The target is serine acetyltransferase from Actinomycetes, an enzyme that acetylates serine on the route to cysteine. The sequence used here, which may be only part of the protein, is: MELLSELRNDLKVNRGQSKGQVVMVLYRLAHASRRPLDRRPRPHAVVVGAAYRLLVEWVLGVEIPWRTRIGSGVRIYHGVGLVINDRTVIGNNVGIRQNVTIGNKGSAGPCPVIEDDVEIGAGAIIVGGIRIGKGARIAAGALVTKDVPPGFTAIGNPSVLRPPRAVAADTTSA

The site lies toward the C-terminal end and consists mostly of loops, with a short strand among them. It mixes prolines and other nonpolar residues with charged ones, chiefly arginine and lysine.

The starting design is a helical minibinder of 76 residues: SPPYIKDNLSDEDYDVLEQADDLEEYAARLEAMLAENPGLYVSEEYMDFIKAFIEADKKGNTKQFFKDFDKKQAAQ

A model of the two together, with the target as the first chain:
């Protein structure tokens, strides 16, 4: 039941992005299939993992490991060239465009935590054990190697932080 | 959620601020702009938030900055 509602939501938030719909559905199914597997035969998990990697990585050109922790309502735009290390944590309602790299800096280092409501532009590179604060915006092509405060925009390579401009005083969103 | 933002700066004012090469210069430009133009304002929360992050970043202690932010959000 929880899985079905997640799948329906993934389809809803990715309307107009059929590749994003397929990627998120396949991810959810594969991610769910390895839990709870303590008492199940290991061979079907290996087969599901291999099939997932073939379809998503090789066919769709999207590298999101099935172990990655990804919150609800994530939107994938285009998807091609997206590479995410499985130690990355992605929050709820995150939007991610094509050719984005999210992972450790160098070999084996810590990976980013992407908080809720973050928007990540095409070609951005986000690396290191850094935190991308709730509602932050990562501009297209930005190189982000330092924390981004909630609501700020990281822009450029190397990136510079820009505080949000005034939101119209009569538009309040929680 | 980002901090509440209430100000009367124009797009041109923000264009000047955004020429800054880093966040510390951004804050300095904003302070100068407010001092030179008494009718302009930004909320105290906006300025305090920017300065708190600048200080945390200088000390290499942004983990504490996020802890404090999370604590305030949970208390609200």
């Amino acid at each position: 039941m929880e899985l079905l509602s997640e799948l329906r939501n993934d389809l809803k938030v990715n309307r107009g992005q059929s590749k994003g719909q397929v990627v998120m559905v396949l991810y959810r199914l594969a991610h769910a299939s390895r839990r709870p597997l303590d008492r199940r035969p290991r061979p079907h998990a290996v087969v599901v993992g291999a099939a997932y990697r073939l379809l998503v990585e090789w066919v769709l050109g999207v590298e999101i490991p099935w172990r990655t922790r990804i919150g609800s309502g994530v939107r994938i735009y285009h998807g091609v060239g997206l590479v995410i290390n499985d130690r990355t944590v992605i929050g709820n309602n995150v939007g991610i465009r094509q050719n984005v790299t999210i992972g450790n800096k160098g070999s084996a280092g810590p990976c980013p935590v992407i908080e809720d409501d973050v928007e990540i532009g095409a070609g951005a590179i986000i690396v290191g054990g850094i935190r991308i604060g709730k509602g932050a915006r990562i501009a297209a092509g930005a190189l982000v190697t330092k924390d981004v405060p909630p609501g700020f925009t990281a822009i450029g390579n190397p990136s510079v932080l820009r505080p949000p401009r005034a939101v119209a005083a009569d538009t309040t969103s929680a | 959620s980002p901090p509440y933002i209430k100000d009367n700066l124009s797009d041109e004012d923000y264009d000047v601020l955004e020429q800054a090469d880093d966040l510390e210069e951004y804050a300095a430009r904003l302070e100068a702009m407010l001092a030179e133009n008494p009718g302009l304002y930004v909320s105290e929360e906006y300025m305090d938030f920017i300065k708190a992050f600048i200080e945390a970043d200088k000390k290499g202690n942004t983990k504490q900055f996020f802890k404090d932010f999370d604590k305030k959000q949970a208390a609200q």

Every residue numbered above 100 below belongs to the target, and all others belong to the binder. Each step makes one or two substitutions in the incumbent, the best design up to that point. All structures, gains, losses and neutral effects are computational estimates, not measurements.

The first step pairs D11→Q in helix 1 with I50→F in helix 3. D11 forms a salt bridge with the target's R165, and I50 rests against P163. Status of the pair: predicted affinity greatly diminished versus the starting design. The variant cannot be placed reliably on the target, so its contacts are unknown. Glutamine gives up a charge and phenylalanine may crowd the proline, but the two effects cannot be separated.

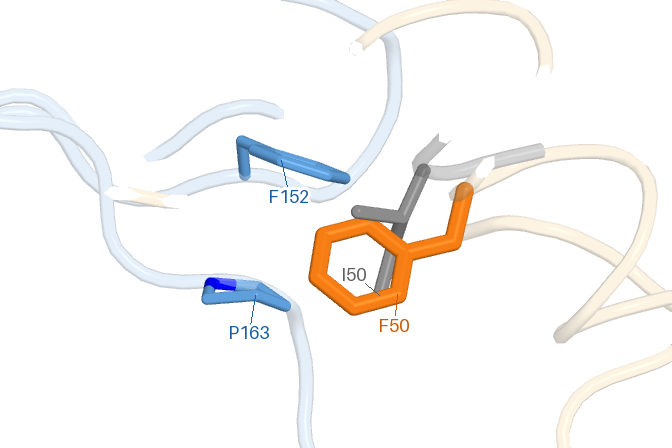
I50→F beside target F152 and P163, with the old side chain in gray, the new one in orange and the target's residues in blue. The close-ups each come from a single predicted structure, whose polar contacts are dashed; the text goes by what most predictions agree on, which may be fewer bonds.

Next come D22→N, at a loop position that grazes V160, and L23→F in helix 2, where leucine lies against F152 and P163. What these substitutions produce is far weaker predicted binding. Again no dependable binding geometry emerges. A rigid ring may fit poorly in the leucine's space, although the lost charge could also matter.

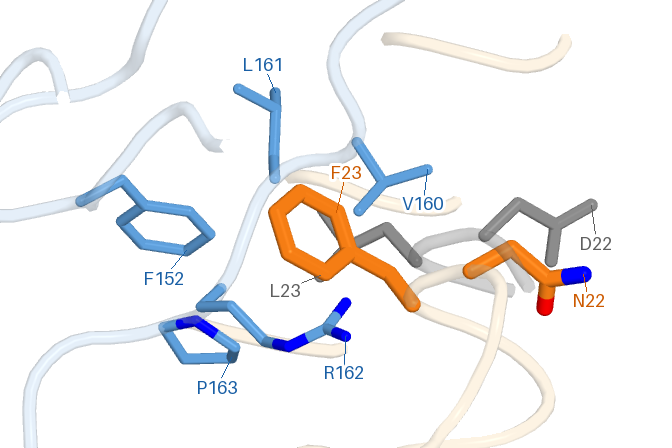
L23→F and D22→N with target F152 and V160 through P163.

I5→L changes a loop residue with no lasting target contact, while L23→A shortens the leucine that meets F152 and P163. Carrying both, the binder is expected to attach much less firmly. It shifts on the target, with A23 only brushing L161, and loses the contact of F49 with P150 and the hydrogen bond from T62 to D147. L5 now meets A166 and bonds to the V167 backbone, but gains along this loop apparently cannot make up for lost central packing.

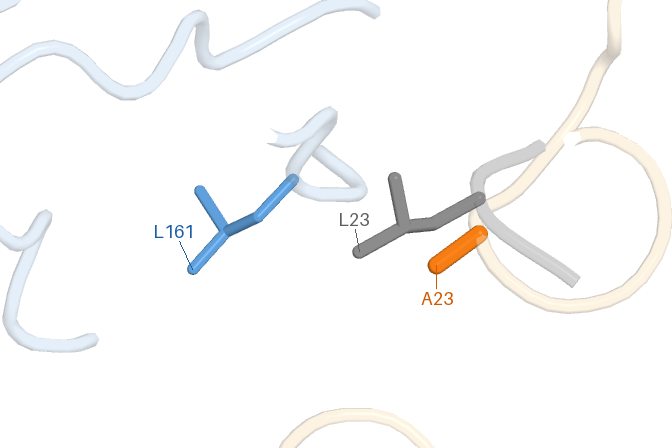
L23→A near target L161, with the old binder laid onto the new pose.

I5→G and D7→S both fall in the N-terminal loop, where I5 has no steady partner and D7 leans on A166. Status of this pair: predicted affinity improved, and the variant becomes the incumbent. G5 makes a backbone-to-backbone hydrogen bond with V167, and S7 does so with V167 and A169. Y4 also gains contacts with P150 and P164. The smaller residues plausibly let the loop lie along the target's main chain, though neither can be credited alone.

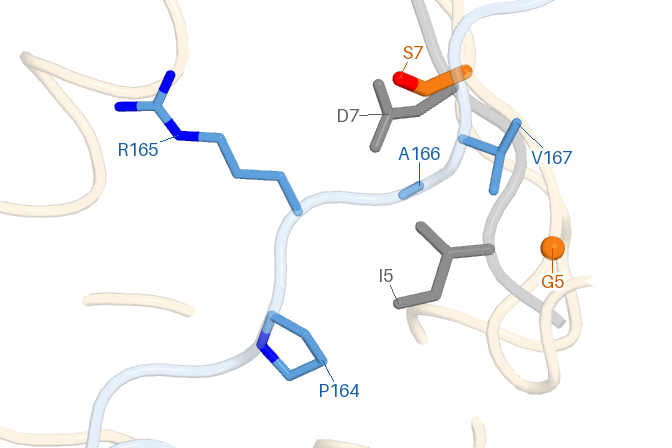
D7→S and I5→G alongside target P164 through V167.

D57→E lengthens the helix 3 acid that pairs with K146. What it produces is essentially unaltered predicted binding, so D57 stays. The glutamate scarcely engages K146, which suggests that this salt bridge contributes little, as is common when water competes for both charges.

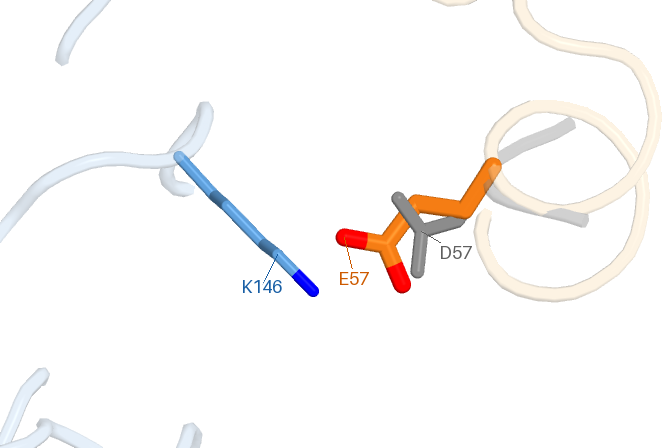
D57→E beside target K146.

F49→Y adds a hydroxyl to a helix 3 ring that sits against P150 and F152. Carrying it, the binder is predicted to attach more firmly, and the substitution is kept. Y49 holds on to F152 and forms a hydrogen bond to the backbone of P150. The likely advantage is that tyrosine preserves aromatic packing while offering a donor to a nearby carbonyl.

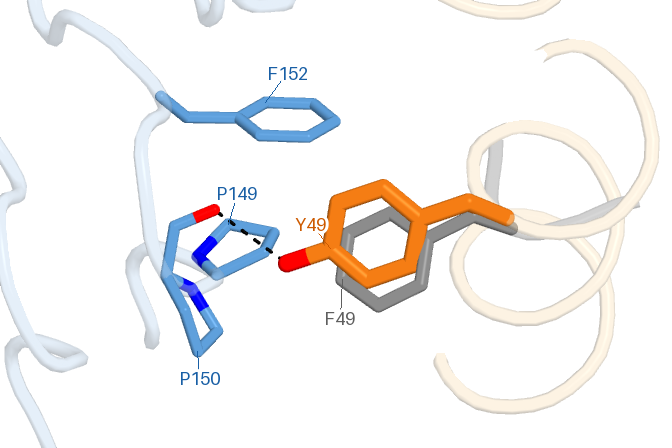
F49→Y with target P149, P150 and F152.

A52→T alters a helix 3 position that makes no sustained contact with the target. Status of A52→T: computed affinity about level with the incumbent, which stays. Threonine finds no partner either, probably the reason so little changes.

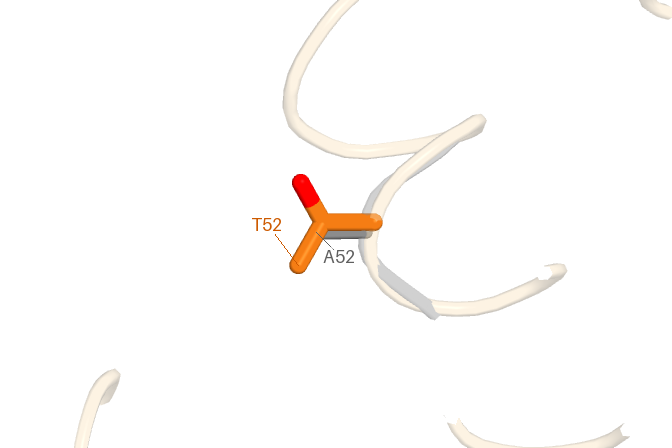
A52→T, with no target residue close enough to be drawn.

Y14→D and D15→Q change neighbors in helix 1. Y14 lies along R165 and hydrogen-bonds to the A166 backbone, while D15 forms a salt bridge with R165. What the pair produces is much weaker modelled binding. D14 takes up a salt bridge with R165, but the bond to A166 disappears, Q15 disengages and G5 loses its bond to V167. A relocated charge seems unable to replace that network.

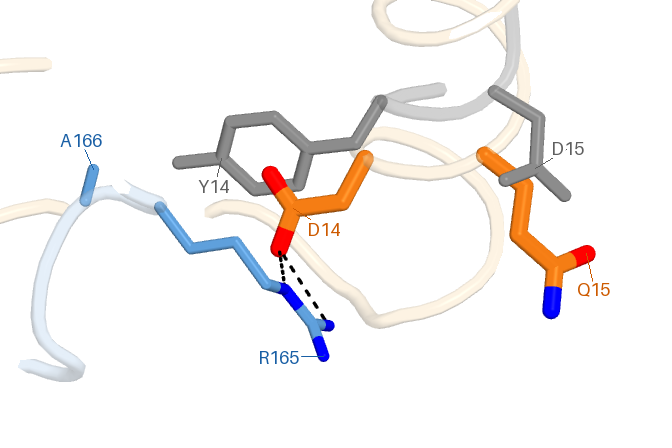
Y14→D and D15→Q near target R165 and A166.

D57→W replaces the partner of K146, and T62→Y replaces a helix 4 residue that hydrogen-bonds to D147. With both, the binder is expected to hold the target far less firmly. W57 settles against L161 and Y62 against D147, and both polar links are gone. Since loosening the K146 bridge is tolerated in D57→E, the added bulk or the lost bond to D147 is the likelier cause.

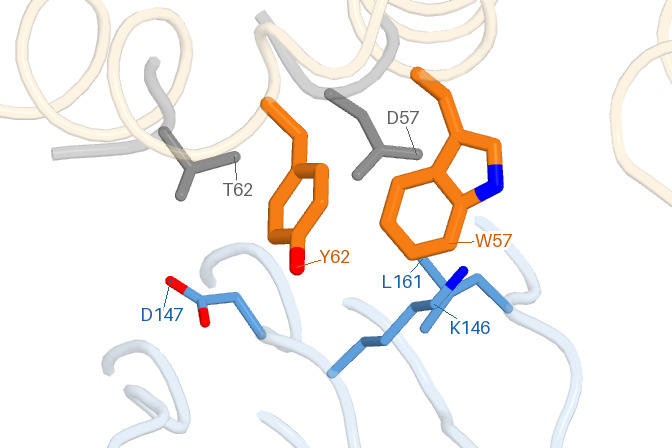
D57→W and T62→Y with target K146, D147 and L161.

The following step combines K6→F, at a loop residue that skims A166 and V167, with Y26→M in helix 2, where tyrosine covers P163. Status of the combination: predicted affinity sharply diminished. F6 lies against V167 and M26 still reaches P163, but L23 loses touch with that proline. A flexible methionine may support this cluster less well than a ring, although F6 could share the blame.

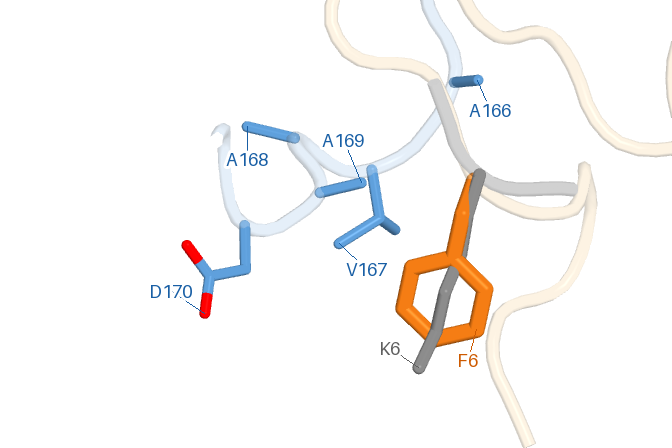
K6→F alongside target A166 through D170.

Y26→W puts a larger ring at that same P163 contact. What it produces is about the same predicted binding, so Y26 remains. W26 still rests on the proline, while T62 gains packing with D147 and L23 loses it with L161. Either aromatic face appears to serve.

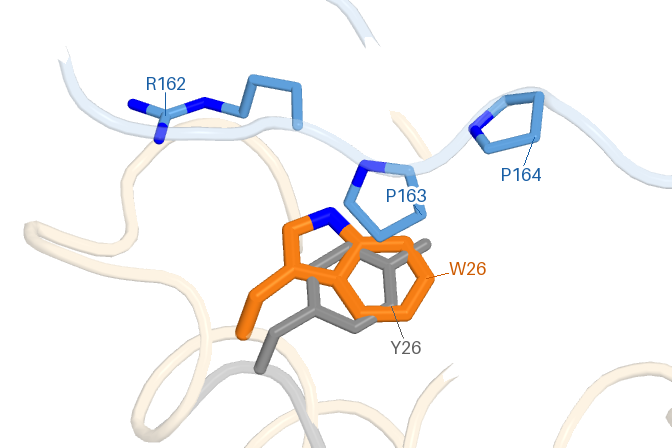
Y26→W with target R162, P163 and P164.

D11→P removes an acid paired with R165, and Y26→T shrinks the side chain over P163. Carrying these, the binder is predicted to attach much less firmly. Its position shifts, P11 hardly reaches R165, and although T26 touches P163, L23 no longer does. D57 also parts from K146. Proline may disturb helix 1, and threonine may be too small to stand in for a ring.

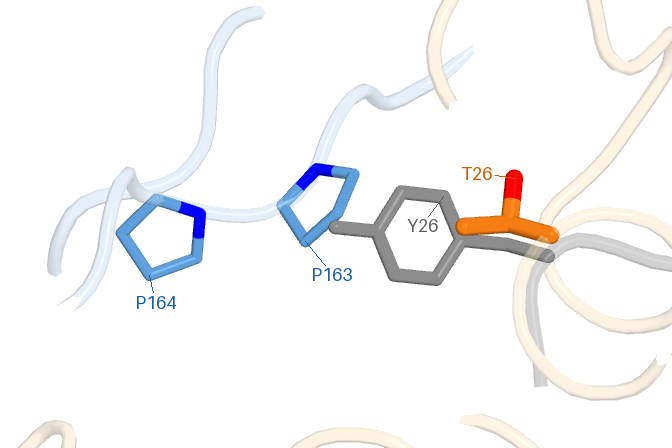
Y26→T near target P163 and P164.

A20→S changes a loop residue in marginal contact with V160, and I50→W enlarges another neighbor of P163. Status of the two together: computed affinity far below the incumbent's. S20 has no steady contact, and W50 touches both F152 and P163, but D57 separates from K146 and F66 from G133. Both variants with a ring at position 50 fare badly, which hints at limited room, though each carries a second substitution.

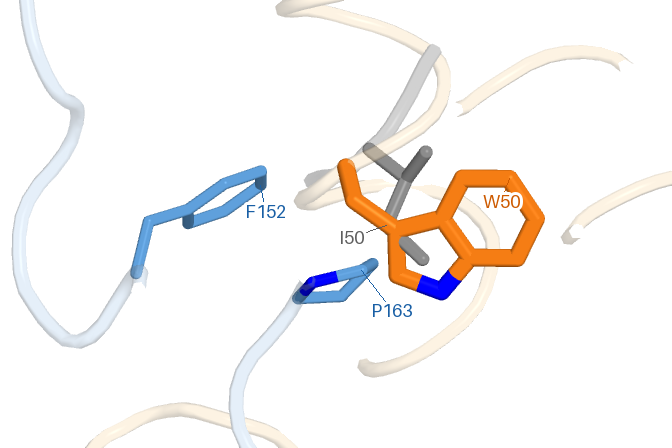
I50→W beside target F152 and P163.

Y26→L replaces the ring on P163, while F66→K replaces a helix 4 ring nestled among R131, G133, D147, P149 and P150. What they produce is far weaker predicted binding, with no trustworthy arrangement of the complex to inspect. Putting a positive charge in a packed spot beside R131 is plausibly costly, and losing the aromatic at position 26 may add to the cost.

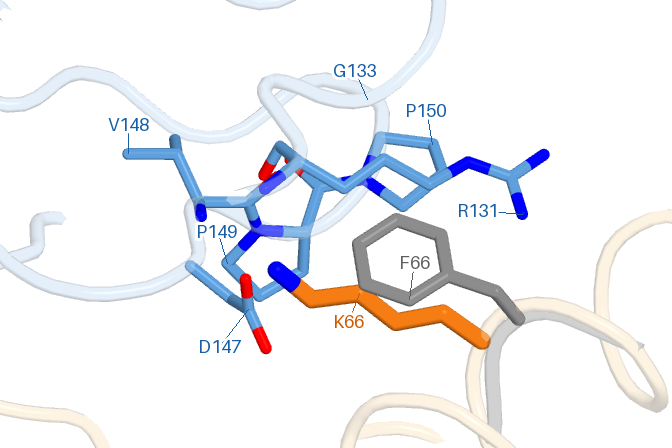
F66→K, laid onto the earlier design's pose, among target R131, G133 and D147 through P150.

A52→T, at the position without a target partner, now returns alongside F65→W in helix 4, where phenylalanine touches P149. Carrying both, the binder is expected to attach more firmly, and this becomes the incumbent. W65 spans P149 and P150, T62 fits against D147, and K63 gains a salt bridge to D147 and a hydrogen bond to the G129 backbone. T52 still makes no contact and is neutral alone, so the broader ring is the probable source of the gain.

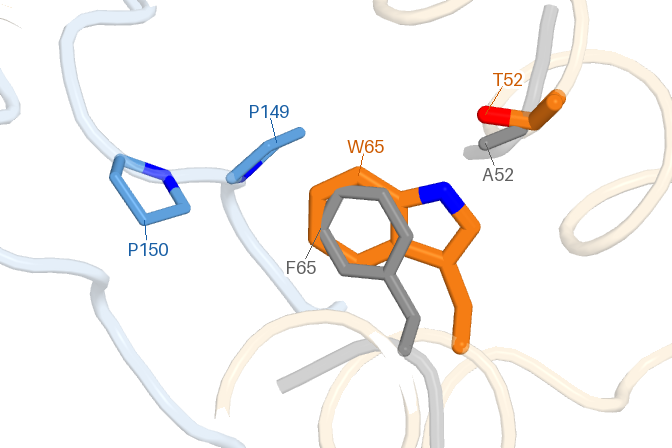
F65→W and A52→T with target P149 and P150.

D11→E extends one of the acids bridging to R165. Status of D11→E: predicted affinity roughly retained, and the incumbent stands. E11 makes only glancing contact with the arginine. This bridge seems dispensable, perhaps because D15 and E18 also pair with R165, so lost charge alone is unlikely to explain the earlier results with Q11 and P11.

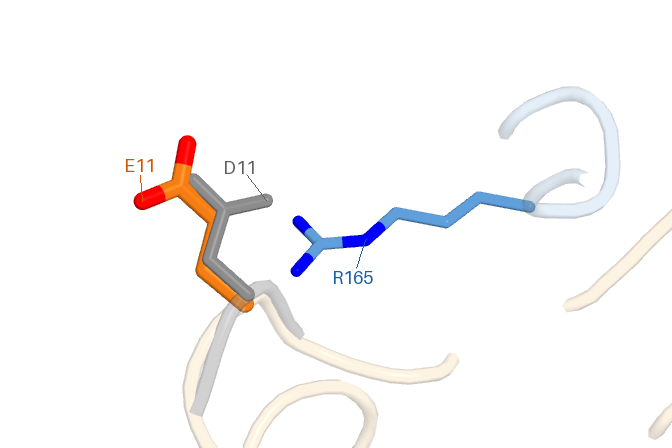
D11→E beside target R165.

Y46→E replaces a helix 3 tyrosine that hydrogen-bonds to the P164 backbone and leans on A166, while F69→L replaces a helix 4 ring on P150. What this pair produces is weaker modelled binding. L69 keeps its contact, but E46 only grazes P164 and A166, and Y4 loses its packing with P150 and G151. The contacts point toward the missing tyrosine, without clearing L69.

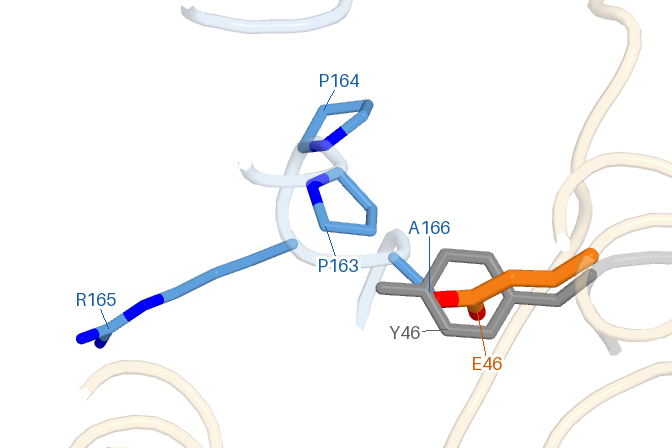
Y46→E near target P163 through A166.

D70→Y exchanges the helix 4 acid paired with R131 for an aromatic. Carrying it, the binder is predicted to attach less firmly. Y70 hydrogen-bonds to E115 and the K134 backbone and lies against E115 and P150. However, the salt bridge is gone, Y4 loses packing with P150 and G151, and K63 loses its bond to G129. The new contacts are apparently worth less than those given up.

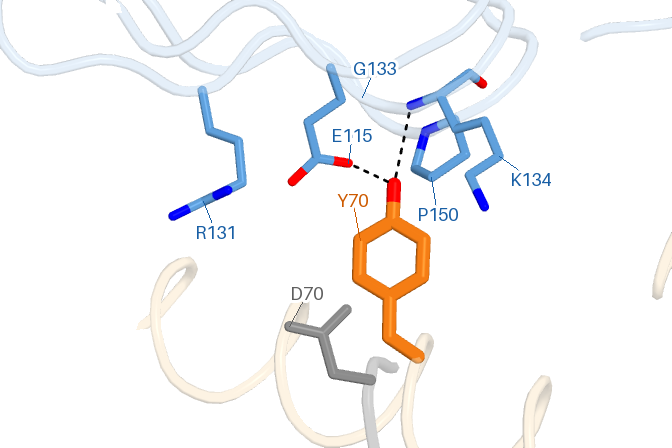
D70→Y with target E115, R131, G133, K134 and P150.

The best design overall carries I5→G, D7→S, F49→Y, A52→T and F65→W. It is predicted to bind far better than the starting design, and its interface is modelled with confidence. Its sequence is: SPPYGKSNLSDEDYDVLEQADDLEEYAARLEAMLAENPGLYVSEEYMDYIKTFIEADKKGNTKQWFKDFDKKQAAQ

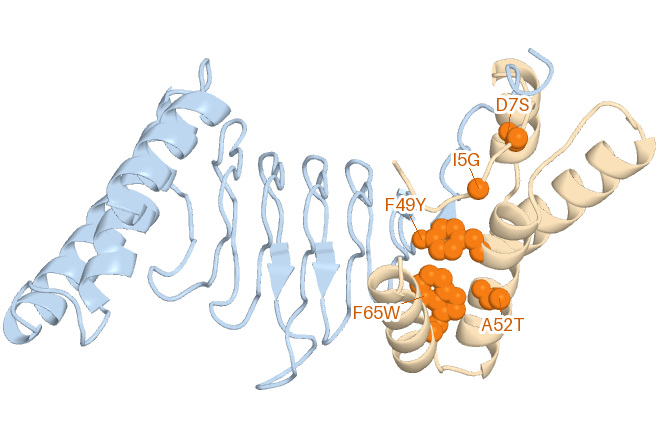
The whole final complex, with the target in pale blue, the binder in pale orange and the side chains that differ from the start as orange spheres.

Against this target, the predictions favor a closely fitted nonpolar surface over the prolines. Around the target's P163 and F152, that means medium-sized aliphatic side chains at binder positions 23 and 50 and tyrosine or tryptophan at 26. Around P149 and P150, it means the aromatics F53, W65, F66 and F69. They also favor hydrogen bonds to the target's backbone, from tyrosines at 4, 14, 46 and 49 and from a loop with small residues at 5 and 7.

Polar partners complete the modelled interface: D15 and E18 face R165, T62 and K63 face D147, and D70 faces R131, while the salt bridges from positions 11 and 57 appear less important. The changes to avoid, with the caution that most appear only in pairs, are large rings at 23, 50, 57, 62 or 70, alanine at 23, a positive charge at 66, and the loss of the aromatics at 14, 26 or 46.